# Editing a nanobody against potassium uptake protein KtrA

The starting design was a 125-residue nanobody, modelled with all three CDRs against Ktr system potassium uptake protein A (KtrA) from Cyanobacteriota, or possibly one domain of it. Every structure and change in binding described here was computed, and none was checked by experiment.

Target sequence: MESGLLAWPTVYSLGVLAVNLSSLSFFRNLRTSNRQFVVIGLGRFGRAVCITLHGLGYEVLAIDHDERRVTQVLTDRIAAHAIQLDSTQPSALREAGIFDFDTVIVAIGNYVEESVITTLNVKESGVPHVVAKASSEIHGKLLRRVGADHVVFPEHEMGCELARSLTRPGILDRFEIDPDNSIVEVVVPKAFDQKTIVDLDLRNRFGLTVLAVSQDAQREKFEINPSPVTRLKSGGVLVVIGSNKGIDRLPM

Starting nanobody: QVQLQESGGGLVQAGGSLRLSCAASGHSLIGLAIGWFRQAPGKEREFVGAIKWVFGTTSYADSVKDRFTISRDNAKNTVYLEMNNLKPEDTAVYYCAAGRGGRDNLSDPEDYYYWGQGTQVTVSS

Numbering is sequential along each chain, with no antibody scheme applied. CDR1 lay against the target's A96, F99, D100 and F101. CDR2 met the strands carrying target Q36, E59 and H81, where binder K52 formed a salt bridge with E59. CDR3 ran along the target's S33 to Q36 stretch, and binder R100 paired with target D102.

Each variant was built on the best design so far, called the template, and compared with it.

## CDR3 and the target's R35 loop

For the F55Y+G102S variant, predicted binding was far weaker than the template's. F55 in CDR2 had rested against target Q36, E59, V60, H81 and F101, while G102 in CDR3 hydrogen-bonded through its backbone to target R35 and Q36. Each edit added a hydroxyl group at a close contact. The variant had no reliable pose, so crowding at either site was only a guess.

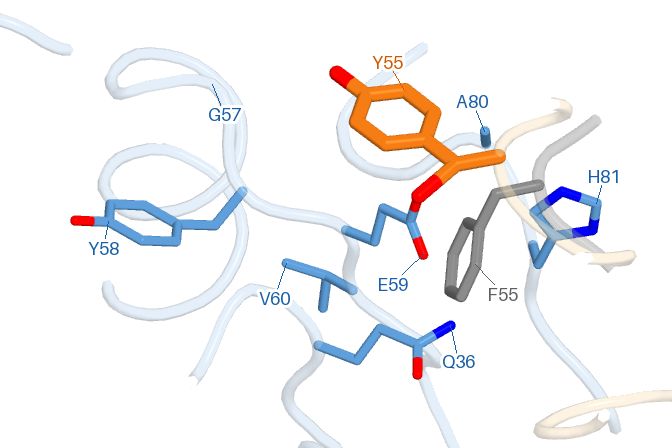
F55Y near target Q36, E59, V60 and H81, with the old side chain in gray, the new one in orange and target residues in blue. Dashes in these pictures mark polar contacts in a single prediction; the text follows the consensus of the predictions, so the two can differ.

What G31Q+G102N did, basically, was cut predicted binding sharply, leaving no trustworthy pose. G31 in CDR1 had only grazed target Q36, G97, D100 and F101. Light contact need not mean spare room, because glycine has no side chain to accommodate and can adopt backbone angles that other residues resist.

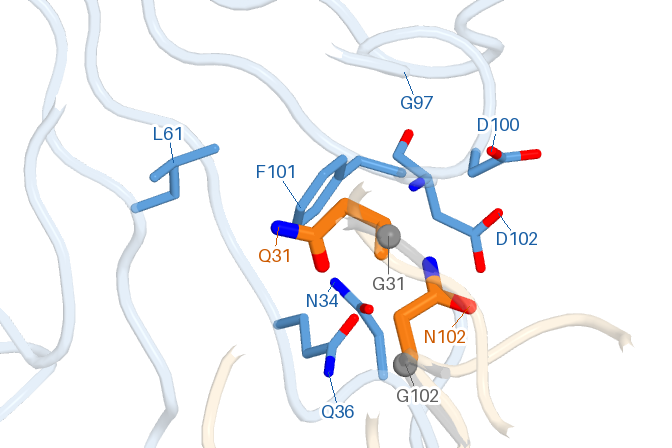
G31Q+G102N laid onto the template's pose, near target N34, Q36, D100 and F101.

Applied to this binder, G31Y+D104Y was predicted to be highly detrimental. D104 in CDR3 had made a backbone hydrogen bond with target S33 and a salt bridge with target R35. Tyrosine removed that charge, and the other edit put a large ring in place of a glycine. With no dependable structure, the two effects could not be separated.

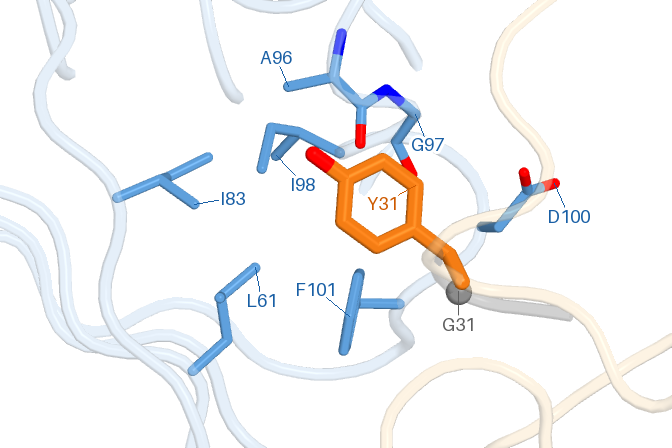
G31Y overlaid on the template's pose, among target L61, A96, G97 and F101.

With G101R+G102L present, the binder's modelled hold on the target loosened greatly, and its placement became uncertain. Both CDR3 glycines had offered backbone hydrogen bonds to target Q36. Such bonds need the main chain to come close, which two bulky side chains may have prevented.

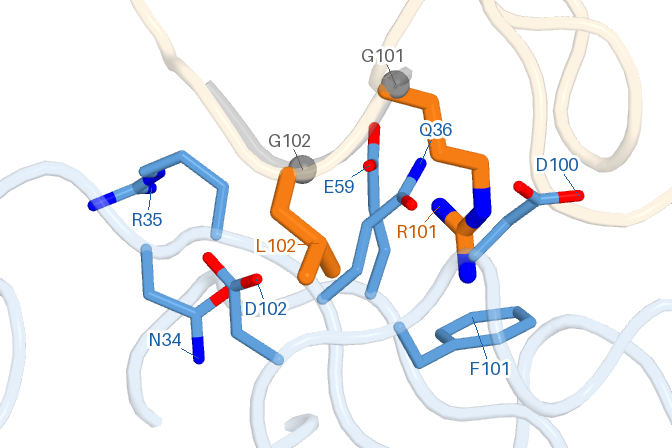
G101R+G102L superposed on the template's pose, beside target R35, Q36 and F101.

## CDR1 and the target's E95 to D100 stretch

The binder with H27R+V54L was predicted to outbind the template. In CDR1, R27 kept the histidine's contact with target F99 and turned its hydrogen bond to target D100 into a salt bridge. In CDR2, V54 had made a backbone hydrogen bond to target H81, whereas the longer L54 nestled against target L61 and H81.

Charge pairing and extra nonpolar contact were both plausible gains, though neither edit was tested alone. Both were carried forward in the new template.

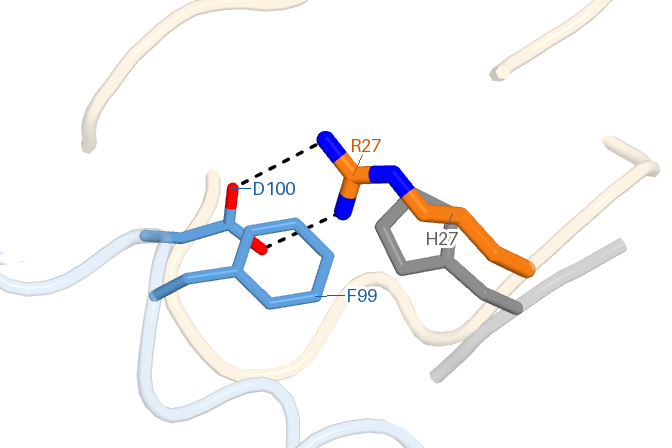
H27R beside target F99 and D100.

In complex with the target, S28I+G101R came out as a strongly affinity-reducing change in the prediction. The template's S28 hydrogen-bonded to the backbone of target E95, where a branched, nonpolar isoleucine may have fitted badly. Arginine could also have disturbed the G101 bond to target Q36, but no firm pose emerged to show either effect.

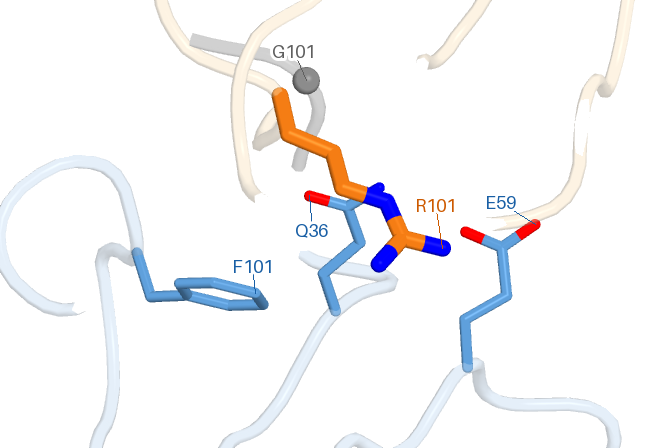
G101R placed on the template's pose, near target Q36, E59 and F101.

For S28D+G102K, we'd expect much weaker binding than the template's. Aspartate brought a negative charge toward acidic target E95, and lysine replaced the glycine that hugged target R35 and Q36. The complex was not confidently modelled, and G102 had by now been changed to small, polar, nonpolar and charged residues with similar results.

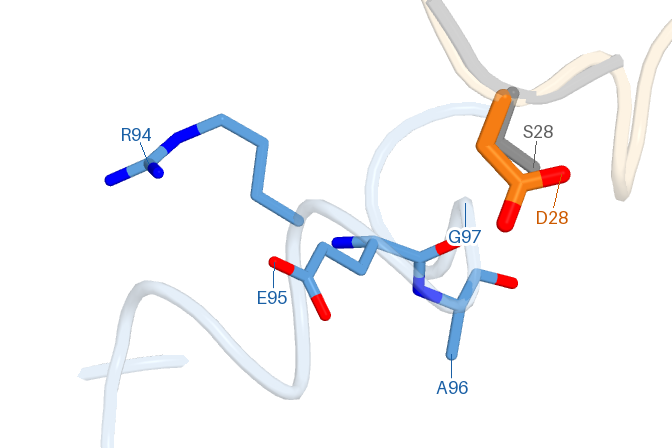
S28D laid onto the template's pose, by target R94, E95 and A96.

## CDR2 and the flanking loops

F55L+D104Y basically left predicted binding where it was, and the template stayed. L55 touched target E59 and A80 in place of the ring's broader footprint. Y104 leaned on target R35 but lost the salt bridge and the backbone bond to target S33. Nearby, binder I30 shifted from target A96 to L61 and H81, binder L54 traded target L61 for Q36, and binder S28 lost its bond to target E95.

The repacking may have offset the losses. Since D104Y was tolerated here, G31Y became the likelier culprit in their earlier pairing.

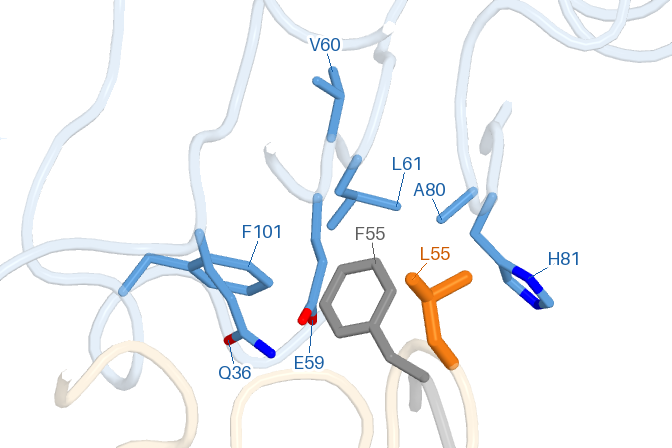
F55L among target Q36, E59, A80 and H81.

S28L+D104T was predicted to be detrimental to binding and gave no credible pose. Leucine removed the serine hydroxyl near target E95, and threonine gave up the charge pairing with target R35. The previous variant had managed without that salt bridge, which cast some suspicion on the bulk at position 28, though threonine could have had its own cost.

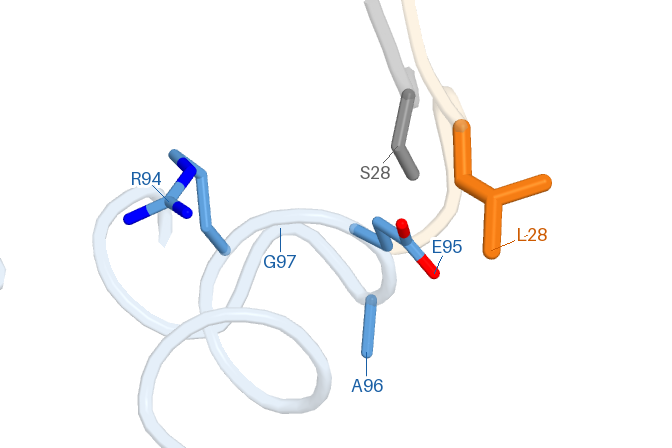
S28L next to target R94, E95 and A96.

Once G31S+G102R was in place, the computed grip on the target loosened severely, and the binder could not be placed with confidence. Serine was a modest addition near target D100 and F101. Arginine was a large one, replacing a glycine whose backbone bonded directly to target R35, and it was the more obvious suspect.

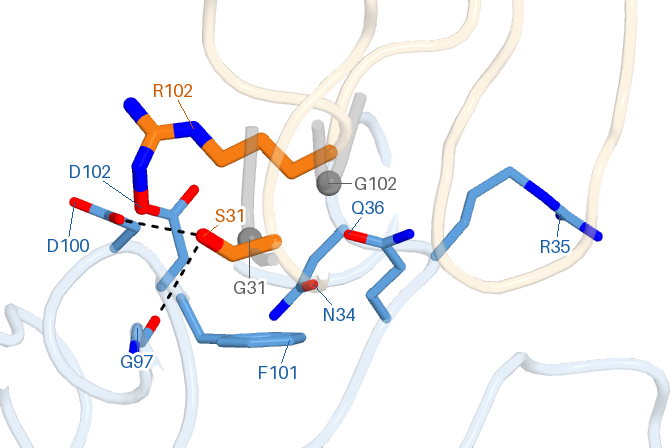
G31S+G102R near target R35, Q36, D100 and F101.

The binder with F55V+D104R outbound the template by a wide margin in the prediction. V55 retained only the contact with target E59. R104 lost the aspartate's bonds to target S33 and R35 and sat close to R35, a like charge. Around them, binder L54 gained target Q36 while leaving H81, binder I30 moved from target A96 to H81, and binder S28 settled against A96.

These contacts did not readily explain so large a gain. A smaller residue at 55 may have let its neighbours seat better, but similar repacking with F55L+D104Y had brought no net benefit. Both edits entered the template, with the credit undivided.

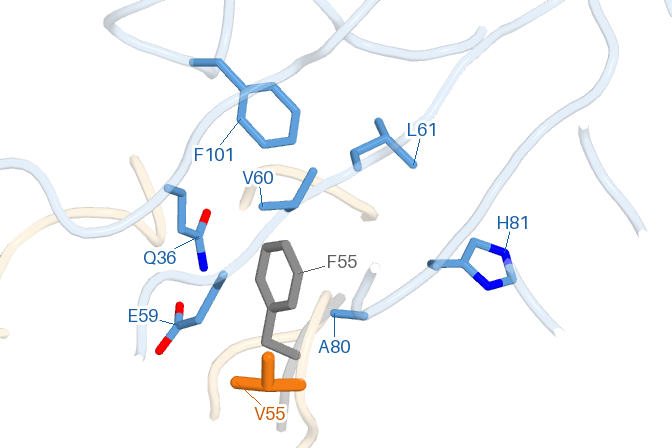
F55V near target Q36, E59, L61 and H81.

## The patch around target L61 and F101

L54R+G101R was modelled as a strongly affinity-reducing change, without a reliable binding pose. L54 had been tucked against target Q36, E59, L61 and A80. Arginine might in principle have paired with E59, but it also put a charge against nonpolar surface. Because G101R came along, this said little about position 54 itself.

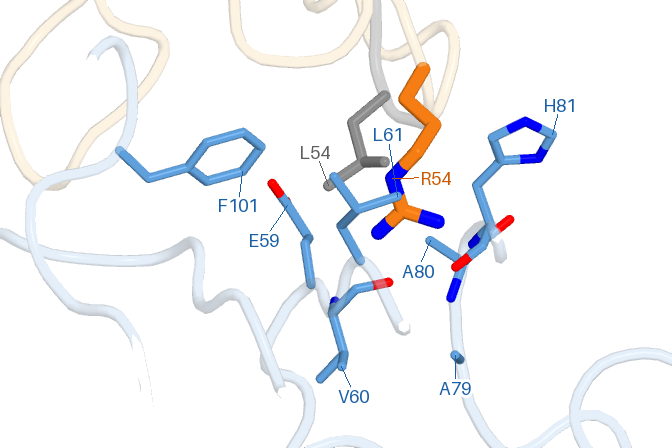
L54R overlaid on the template's pose, near target E59, L61, A80 and H81.

For the I30V+V55L variant, expected binding was weaker than the template's. V30, one carbon shorter than isoleucine, kept target L61 and F101 but no longer reached H81. L55 added target A80 to the contact with E59, yet the pair still lost ground. The shorter residue at 30 may have underfilled the patch, or valine may simply have suited position 55 better.

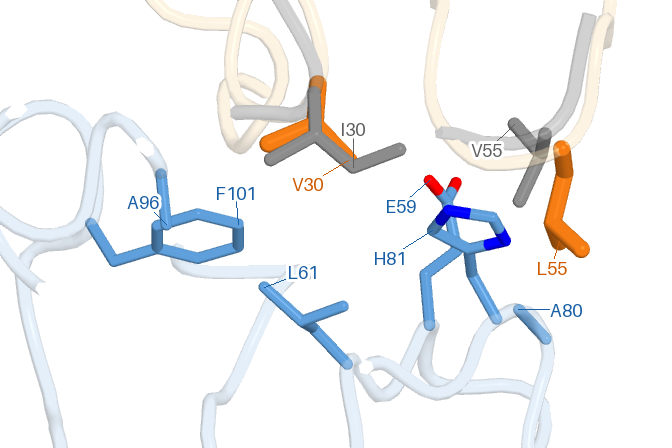
I30V+V55L against target E59, L61, A80, H81 and F101.

The effect of G31L+G102H was a steep drop in predicted binding, with no settled pose. G31 had skimmed target Q36, D100 and F101, and G102 still made its backbone bonds to target R35 and Q36. Both replacements demanded space where the loops probably had little to give.

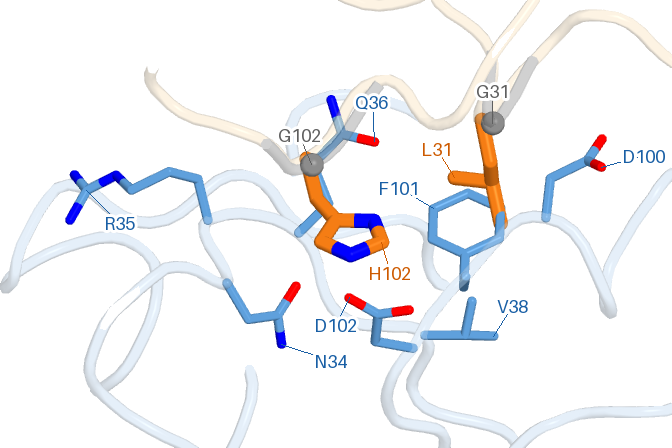
G31L+G102H superposed on the template's pose, by target R35, Q36, F101 and D102.

## The rim around target D100

On this template, I30T+L32K was predicted to be very harmful to binding. T30 kept target L61 and F101 but lost H81, as valine had, and placed a hydroxyl beside nonpolar residues. In CDR1, K32 preserved the leucine's contact with target D100 and added a salt bridge to it.

However, binder R27 lost its own bridge to D100, binder S28 left target A96, and binder R100 lost a hydrogen bond to the backbone of target F99. The lysine seemed to have competed for an acid that was already paired, so a new salt bridge was not necessarily a net gain.

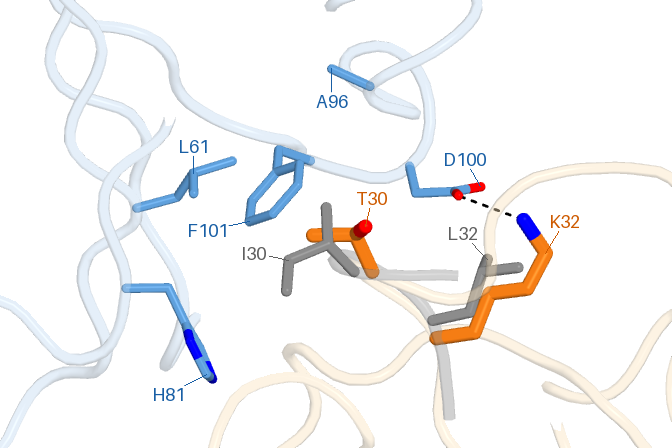
I30T+L32K near target L61, H81, D100 and F101.

With G101R+Y114I, the predicted hold slackened drastically and the pose became unreliable. Y114 in CDR3 had no steady contact with the target, while G101 bonded to target Q36. That pointed toward G101R, which had fared badly with every partner, although Y114 might have helped support the loop.

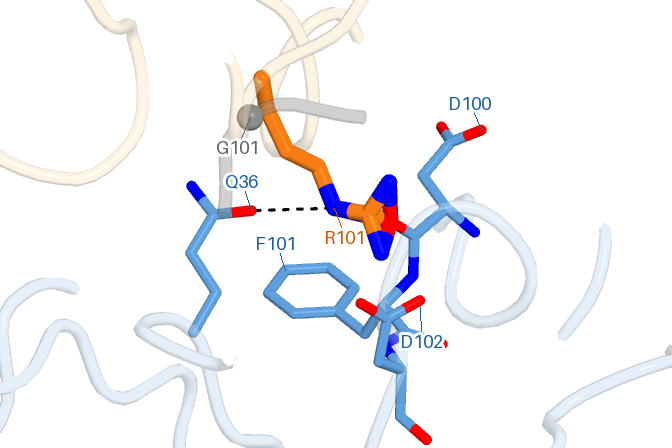
G101R near target Q36, D100, F101 and D102.

The binder with S28E+G101D fell far short of the template in the computation and had no convincing pose. S28 had rested against target A96, with a backbone hydrogen bond to target E95. Both edits added negative charge against a surface bearing target E95, D100 and D102, so repulsion was possible. Still, neither charge had worked at position 101, which made the loss of glycine the simpler explanation there.

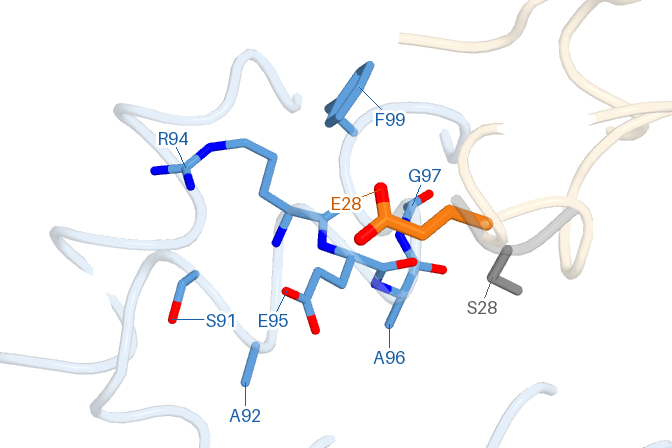
S28E laid onto the template's pose, near target R94, E95, A96 and F99.

## The whole interface

The best design carried H27R+V54L+F55V+D104R. It was predicted to bind far better than the start, and its modelled interface was moderately confident.

Final nanobody: QVQLQESGGGLVQAGGSLRLSCAASGRSLIGLAIGWFRQAPGKEREFVGAIKWLVGTTSYADSVKDRFTISRDNAKNTVYLEMNNLKPEDTAVYYCAAGRGGRRNLSDPEDYYYWGQGTQVTVSS

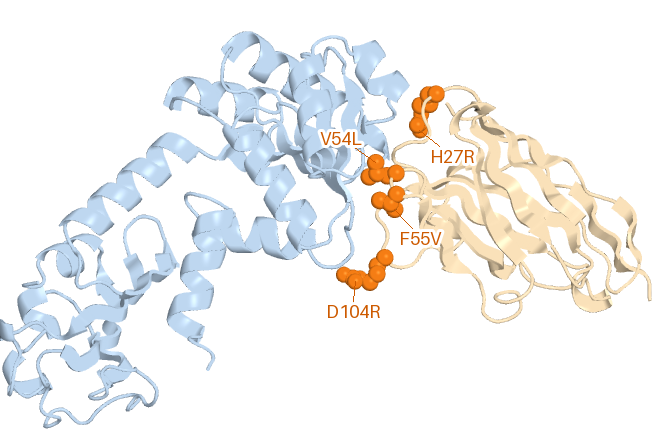
The final complex, with the target in pale blue, the binder in pale orange and the side chains that differ from the start as orange spheres.

The predictions favored a binder that met the target's acids with positive side chains: R27 at target D100, K52 at target E59, and R100 and R103 at target D102. Binder Y113 also hydrogen-bonded to D100. The patch around target L61, A80, H81 and F101 was best served by aliphatic residues, I30 and L54, with a compact V55 alongside at target E59. Arginine at binder position 104 belonged to the favored combination, though its place beside target R35 left the reason unclear.

The predictions also favored keeping binder G101 and G102, whose backbones gripped target Q36 and R35, along with G31 and the small S28. Every variant that replaced one of these fared worse, though always with a second edit present. The changes to avoid, on this evidence, were adding bulk at those four positions, shortening I30 or making it polar, and introducing a lysine at 32 to compete for target D100.